Researcher: How does a nanobody grip a helical surface where greasy side chains lie among charged ones? It has to cover the former without leaving the latter buried and unpaired. The target is a RelE-family toxin from a toxin-antitoxin system.

Target sequence: MTWNVEFTDRARRDLRDILDYITYKFHEPQTAVKLVRQITKEILSLDNMPMRYRLYDNEPLKSQGLRCFPVKNYIVFYYPDESKNTVYAVRIIYGGRDIRHKLMETEPNNFKTKSPPEEC

Starting nanobody: EVQLVESGGGLVQPGGSLRLSCTTSTSLSSISWMGWYRQAPGKQRELVASITSGGRTYYADSMKGRFTISRDNARNTVFLEMNNLTTEDTAVYYCNAIAWVNGYPAESYWGQGTQVTVSS

Co-folded model of the target and the binder:
């Protein structure tokens, strides 16, 4: 295990939003907790071989090294930063949403992409 | 670990009122969701009402207008005010909280329950 794994403030907010959505909309708080824990466990596993998942398909984020992988119906977006030996989980987005739009929301360093099919 | 203590249950006549309390061992600001469940003999546990850290409330359809959930951050307590009670409201009432502990995955915590009995 050679990499630190960090969640950005936006990724933590994405997890809280997922929890809140499922608990509020569907009234299934125990299911929401299990899902959030599973997503977190998979992100923490990036401490090992973080380059194993594919690059995001669209520029400029692909050339900037943005990678992604699915967990259930969600897509995790992350950057391995070799200079800091650290993986940054940056977004966790429901795969049925407009990924480009969601990646552009509110972050000063938002990534811009076309709106492709949500495949990772 | 978050500990939850329910209180305020008891025996009440039909048409009466009770206020249940659920006191947490941690600040309510670290608890993203709190809910009251109830379980009558021979029935499944059901969600009665809930409140998020932002104050958004939910009530099961049969409780709307009779029950009110609220929070007191200074006392680390969530209340369920139950009015116009009927024998159908007889159950053990459980407090449930979902918290983020040390910035990491949501945990689900349960109280031991408090008995509410509505009887002539």
């Amino acid at each position: 295990m050679t990499w630190n794994v960090e969640f950005t403030d936006r990724a933590r907010r994405d997890l809280r939003d997922i929890l809140d959505y499922i608990t509020y909309k569907f009234h299934e708080p125990q299911t929401a907790v299990k899902l959030v824990r599973q997503i977190t466990k998979e992100i923490l596993s990036l401490d090992n071989m973080p380059m194993r998942y594919r690059l995001y398909d669209n520029e400029p984020l692909k050339s900037q090294g943005l990678r992604c992988f699915p967990v259930k119906n969600y897509i995790v977006f992350y950057y391995p930063d070799e200079s800091k030996n650290t993986v940054y989980a940056v977004r966790i987005i429901y795969g049925g949403r407009d990924i480009r739009h969601k990646l552009m929301e509110t972050e000063p360093n938002n990534f811009k992409t076309k709106s492709p099919p949500e495949e990772c | 670990e978050v500990q939850l203590v329910e209180s305020g249950g008891g025996l009440v006549q039909p048409g009466g009122s009770l206020r249940l309390s659920c006191t947490t061992s941690t600040s309510l600001s670290s608890i993203s969701w709190m809910g009251w469940y109830r379980q009558a003999p021979g029935k499944q546990r059901e969600l009665v009402a809930s409140i998020t850290s932002g104050g958004r409330t939910y009530y099961a359809d049969s409780m709307k207008g009779r029950f009110t959930i609220s929070r007191d951050n200074a006392r680390n307590t969530v209340f369920l005010e139950m009015n116009n009670l009927t024998t159908e409201d007889t159950a053990v009432y459980y407090c449930n909280a979902i918290a983020w502990v040390n910035g990491y995955p949501a945990e689900s915590y349960w109280g031991q329950g408090t008995q509410v009995t509505v009887s002539s």

Modeller: The structures, and every verdict on whether binding rises, falls or holds, are computed rather than measured. Numbering runs sequentially along each chain, without an antibody scheme. Each trial places substitutions in the template, the best nanobody so far.

Researcher: Take Trp33His, Arg56Ile and Ala106Val together. Trp33 in CDR1 rests on target Thr23 and Pro29, and Arg56 in CDR2 on target Tyr24. Ala106 in CDR3 grazes target Leu19, Val33, Val36 and Arg37. Does this variant bind less well than the template?

Modeller: Yes, it is predicted to bind less well. No reliable pose emerges, and the three effects cannot be separated.

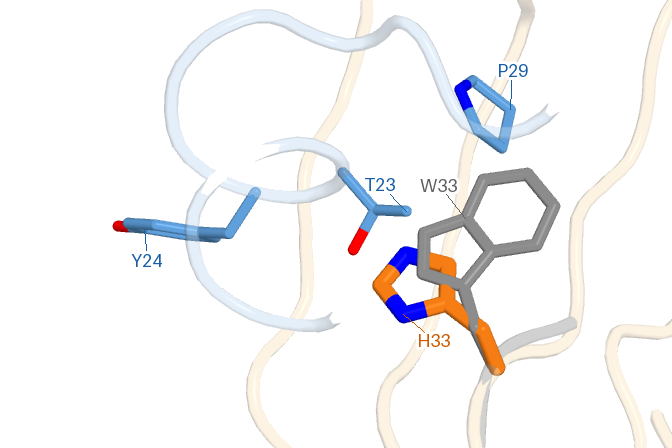
Trp33His, overlaid on the template's pose near target Thr23, Tyr24 and Pro29, with the old side chain gray, the new orange and target residues blue. In every panel, a dashed line is a polar contact in that particular model; the description keeps to bonds found in a majority of the models.

Researcher: Tighter or looser after Trp33Tyr alone, changing the ring against target Thr23 and Pro29?

Modeller: Neither, really, in the prediction, so Trp33 stays. Tyrosine covers the same two residues, suggesting that one aromatic ring suffices.

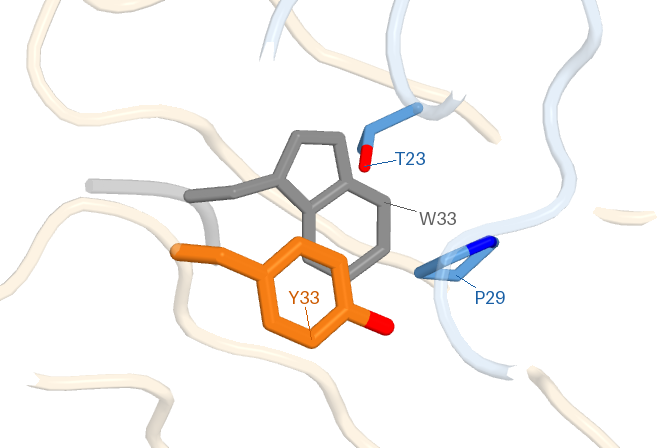
Trp33Tyr beside target Thr23 and Pro29.

Researcher: Ser32 in CDR1 only brushes target Leu19 and Asp20. Is Ser32Arg an improvement?

Modeller: No, a predicted regression, with no dependable pose. Arginine could pair with target Asp20 or be repelled by target Arg16, but there are no contacts to settle the cause.

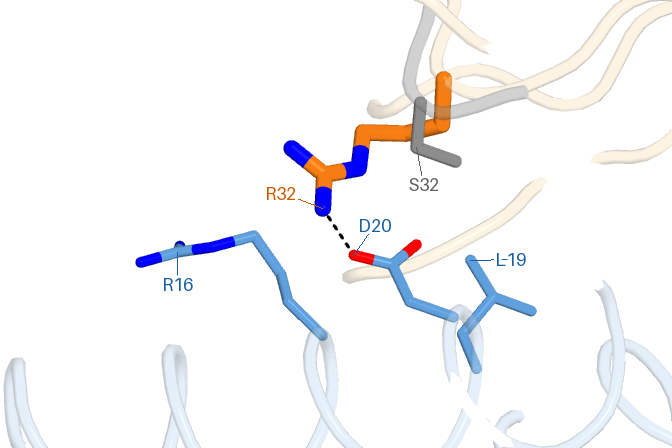
Ser32Arg near target Arg16, Leu19 and Asp20.

Researcher: Suppose Ser32Asp, Ile98Val and Gly103Ser go in together. Ser32 lies by target Leu19 and Asp20. In CDR3, Ile98 presses against target Leu19, Pro29 and Val33, while Gly103 skims target Arg12.

Modeller: Binding would probably weaken, and the placement is uncertain. Aspartate may repel target Asp20, and valine offers less hydrophobic surface, but neither is tested alone.

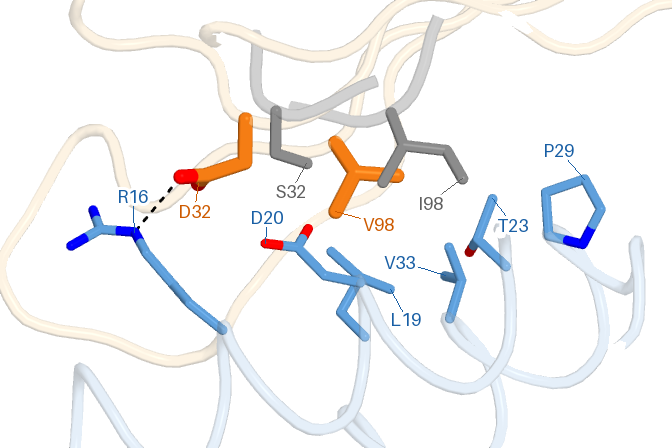
Ile98Val and Ser32Asp with target Arg16, Leu19, Asp20, Thr23, Pro29 and Val33.

Researcher: What about Ala106Val alone, replacing the methyl that grazes target Leu19, Val33, Val36 and Arg37? Does it bind less well?

Modeller: No, it is predicted to bind better, and becomes the template. Valine itself only brushes target Arg37. However, binder Tyr104 now leans on that arginine, and binder Pro105 on target Leu19 and Val33. Binder Ile98 leaves target Leu19, and binder Asn96 and Ser108 lose hydrogen bonds to target Gln30. The branched side chain may help by reseating the loop.

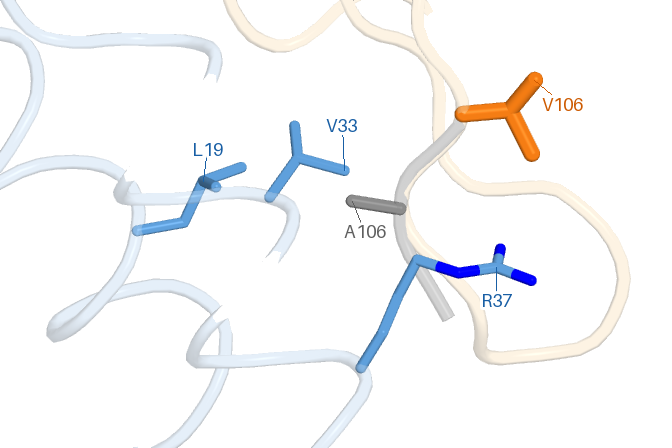
Ala106Val beside target Leu19, Val33 and Arg37.

Researcher: Asn102 in CDR3 has no lasting contact with the target. Tighter or looser after Asn102Arg?

Modeller: Looser, by prediction. Arginine finds no steady partner either. The new packing of binder Tyr104 and Pro105 disappears while other contacts form, so the effect seems indirect.

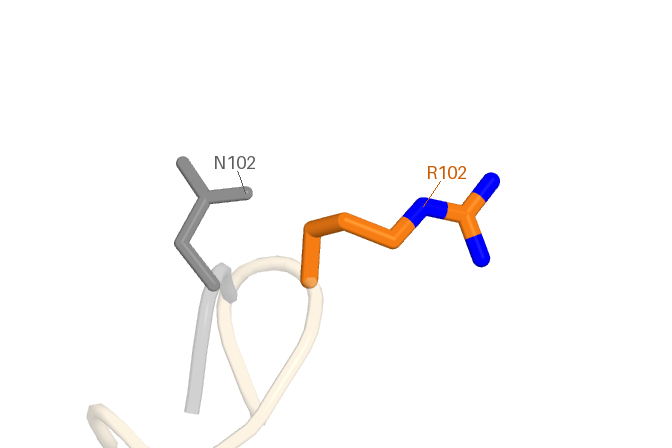
Asn102Arg, with no target residue close enough to draw.

Researcher: Trp100 in CDR3 nestles against target Leu15, Arg16, Leu19 and Val36. Is Trp100Tyr an improvement?

Modeller: No, a large predicted regression, without a trustworthy pose. One possibility is that tyrosine pushes its hydroxyl into a mostly nonpolar patch with no hydrogen-bond partner.

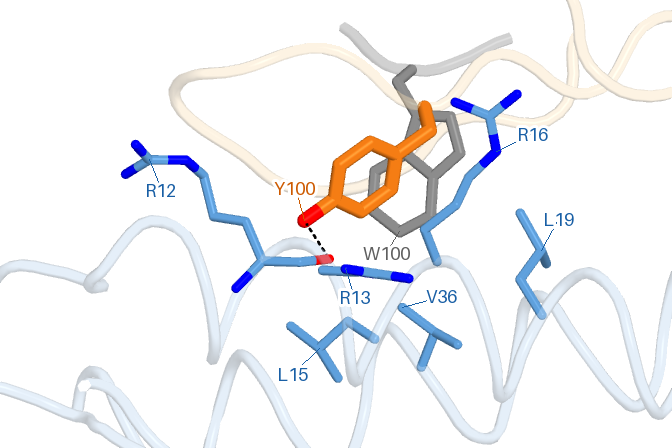
Trp100Tyr among target Arg12, Arg13, Leu15, Arg16, Leu19 and Val36.

Researcher: Suppose we combine Ser32Thr, Tyr58His and Ile98Thr. Ser32 skims target Leu19 and Asp20, Tyr58 in CDR2 lies against target His27, and Ile98 now covers target Pro29 and Val33.

Modeller: Binding would probably weaken greatly, and no convincing pose remains. Threonine at 98 would bring a polar group to a greasy surface, though the other substitutions may contribute.

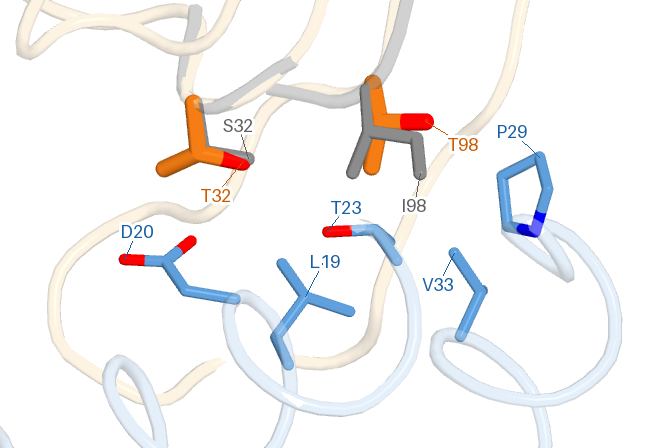
Ile98Thr and Ser32Thr, overlaid on the template's pose with target Leu19, Asp20, Thr23, Pro29 and Val33.

Researcher: Consider Ser32Glu, Trp33Phe and Arg56Ile. The old residues meet, respectively, target Leu19 and Asp20, Thr23 and Pro29, and Tyr24. Does this variant bind less well?

Modeller: No, about as well in the model, and the template stands. Phe33 keeps both contacts, again suggesting that a single ring will do. Glu32 sits near the like charge of target Asp20, and Ile56 lets go of target Tyr24. Those costs may be small, or offset as binder Tyr104 moves to target Phe7 and Arg12.

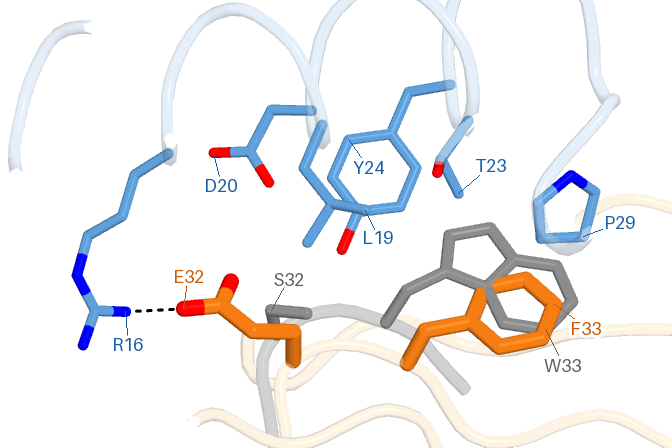
Trp33Phe and Ser32Glu with target Arg16, Leu19, Asp20, Thr23, Tyr24 and Pro29.

Researcher: Arg56 touches target Tyr24, Trp100 covers the patch around target Leu15, and Glu107 in CDR3 packs against and hydrogen-bonds to target Gln30. Tighter or looser after Arg56Thr, Trp100Leu and Glu107Gln?

Modeller: Much looser, the prediction says, with no settled pose. The variant gives up a flat aromatic surface and two charges at once, so the cause stays open.

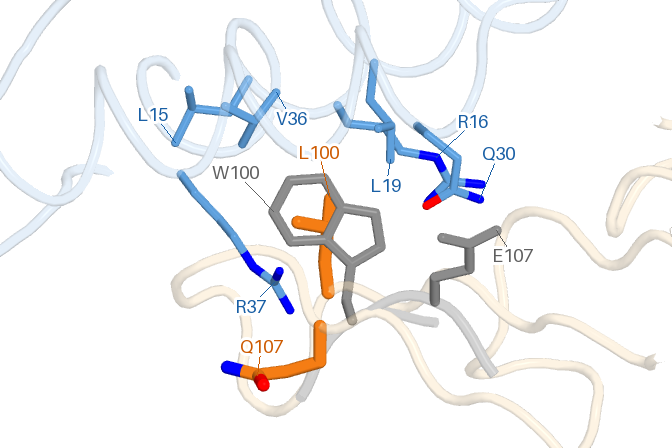
Trp100Leu and Glu107Gln with target Leu15, Arg16, Leu19, Gln30, Val36 and Arg37.

Researcher: Is Trp33Tyr with Tyr58Gly and Glu107Pro an improvement? The old residues engage target Thr23 and Pro29, His27, and Gln30, respectively.

Modeller: No, predicted binding falls sharply, and the pose is unresolved. Trp33Tyr was neutral in the starting design, so suspicion falls on the others. Glycine removes the ring against target His27, while proline constrains the backbone and cannot make glutamate's side-chain hydrogen bond.

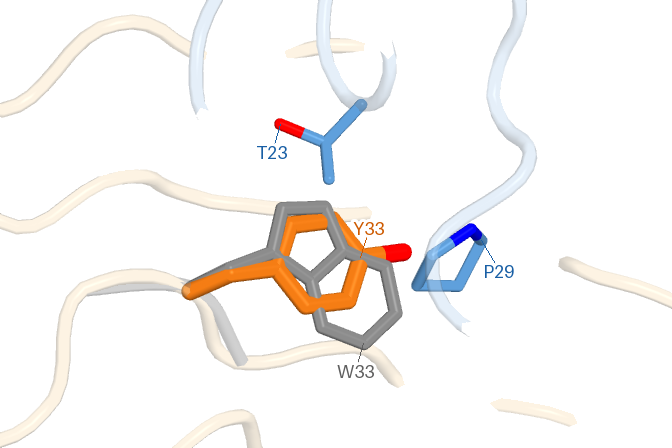
Trp33Tyr, overlaid on the template's pose beside target Thr23 and Pro29.

Researcher: Asn96, at the base of CDR3, now makes only glancing contact with target Gln30. Suppose it becomes arginine, Asn96Arg?

Modeller: Binding would probably weaken a great deal. Arg96 hydrogen-bonds to target Gln30 and reaches target Pro29, but the pose shifts, and binder Pro105 leaves target Leu19 and Val33. The long side chain may gain its contacts at the expense of the overall fit.

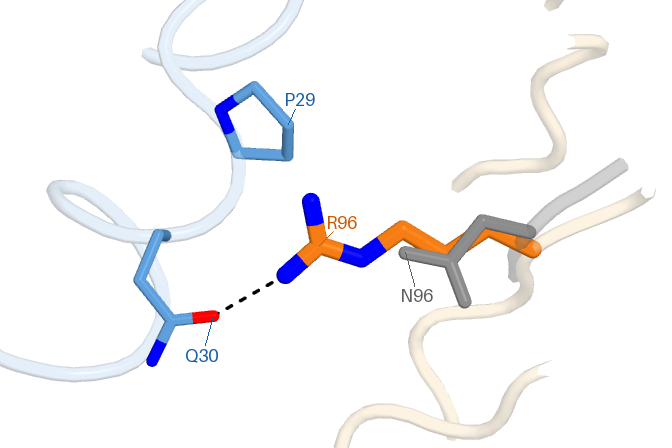
Asn96Arg beside target Pro29 and Gln30.

Researcher: Does Ser32Pro, at that light contact with target Leu19 and Asp20, bind less well?

Modeller: Yes, less well, as modelled. Proline touches the same residues just as lightly, while binder Pro105 loses target Leu19, Val33 and Val36. A stiffer CDR1 might disturb CDR3, but the local contacts offer no explanation.

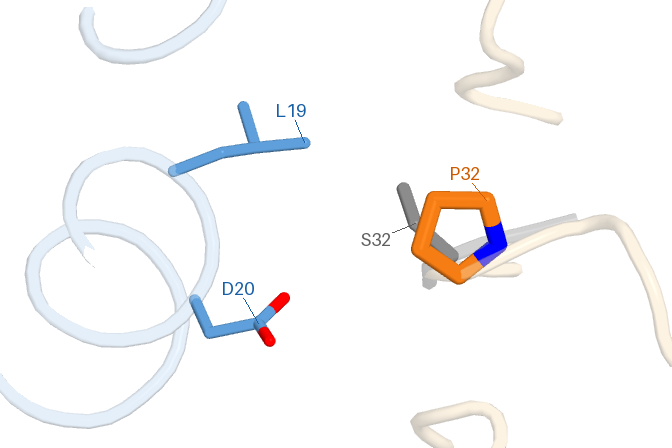
Ser32Pro beside target Leu19 and Asp20.

Researcher: Tighter or looser after Trp100Phe, replacing the indole against target Leu15, Arg16, Leu19 and Val36?

Modeller: Much tighter in the prediction, so it joins Val106 in the template. Phenylalanine keeps all four contacts, and the pose shifts. Binder Ile98 regains target Leu19, binder Asn96 bonds to target Gln30 again, and binder Tyr104 trades target Arg37 for Phe7, while binder Pro105 lifts away. A compact, wholly nonpolar ring may seat better than tryptophan. The contrast with tyrosine points to the hydroxyl as that variant's problem.

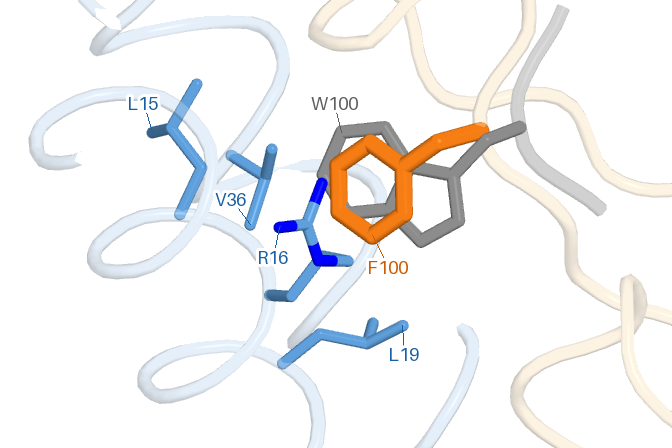
Trp100Phe against target Leu15, Arg16, Leu19 and Val36.

Researcher: Is the combination of Ser32Arg, Trp33Tyr and Pro105Leu an improvement? Ser32 grazes target Leu19 and Asp20, Trp33 covers target Thr23 and Pro29, and Pro105 in CDR3 now has no stable contact.

Modeller: Yes, a predicted improvement, and all three enter the template. Arg32 forms a salt bridge with target Asp20 and lies along target Arg16 despite their like charges. Tyr33 also hydrogen-bonds to that aspartate, and packs against target Leu19 and Thr23. Leu105 just reaches target Thr40. In the binder's framework, Tyr37 and Leu47 now meet target Gln30 and Pro29, respectively.

Pairing target Asp20 is a plausible gain, but no single substitution earns the credit. In the starting design Ser32Arg alone was unfavorable and Trp33Tyr neutral, so context appears to matter.

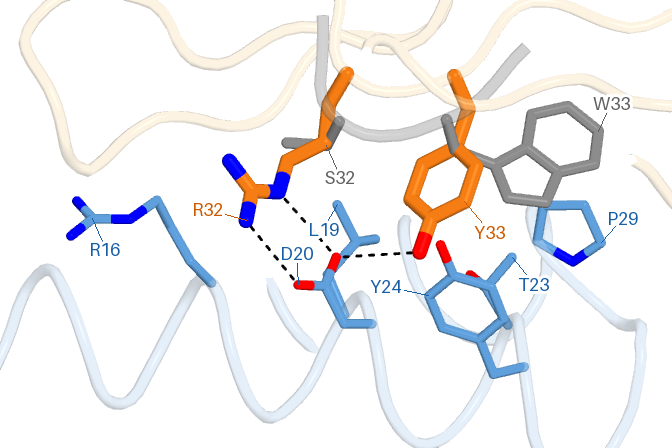
Trp33Tyr and Ser32Arg with target Arg16, Leu19, Asp20, Thr23, Tyr24 and Pro29.

Researcher: Suppose Arg32Tyr, Asn96Arg and Gly103Ile are introduced. Arg32 engages target Asp20 and Arg16, Asn96 hydrogen-bonds to target Gln30, and Gly103 brushes target Arg12.

Modeller: Binding would probably weaken severely, and no credible pose emerges. Tyrosine cannot keep the salt bridge, isoleucine restricts the loop, and Asn96Arg was already costly alone. Any of them could contribute.

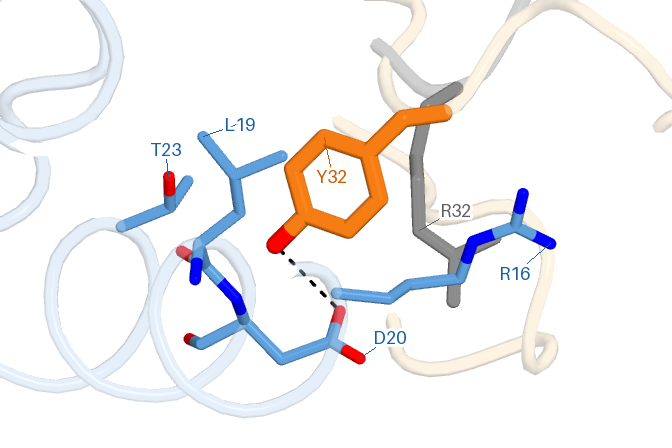
Arg32Tyr near target Arg16, Leu19, Asp20 and Thr23.

Researcher: Which design is best overall, and what does this target want?

Modeller: The one carrying Ser32Arg, Trp33Tyr, Trp100Phe, Pro105Leu and Ala106Val. It is predicted to bind far better than the start, with a confidently modelled interface.

Final nanobody: EVQLVESGGGLVQPGGSLRLSCTTSTSLSSIRYMGWYRQAPGKQRELVASITSGGRTYYADSMKGRFTISRDNARNTVFLEMNNLTTEDTAVYYCNAIAFVNGYLVESYWGQGTQVTVSS

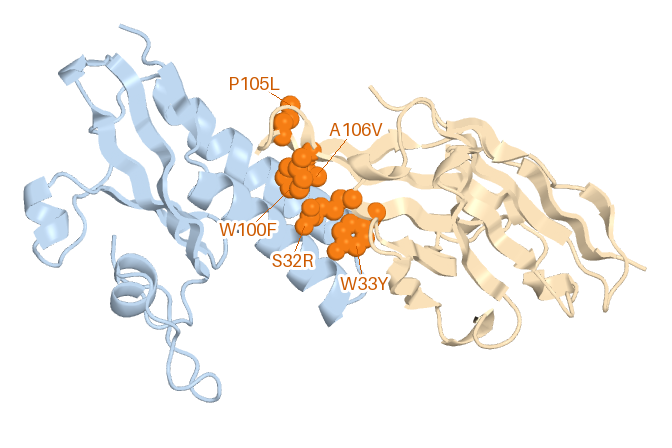
The final complex, target pale blue and binder pale orange, with side chains that differ from the start as orange spheres.

Modeller: The predictions favor a hydrophobic CDR3 over target Leu15, Leu19, Val33 and Val36, with phenylalanine at binder position 100 and valine at 106, each supported by a single substitution. Binder Ile98 extends that cover, and binder Tyr104 reaches target Phe7 and Leu44.

Around this core, the favored design gives polar residues partners. Binder Arg32 and Tyr33 hold target Asp20, binder Glu107 pairs with target Arg37, and binder Tyr37, Asn96 and Ser108 hydrogen-bond to target Gln30. Binder Arg56 and Tyr58 rest on target Tyr24 and His27, though the first seems less essential.

The predictions disfavor tyrosine at binder position 100, arginine at 96 or 102, and proline at 32, and they support arginine at 32 only alongside the other retained substitutions.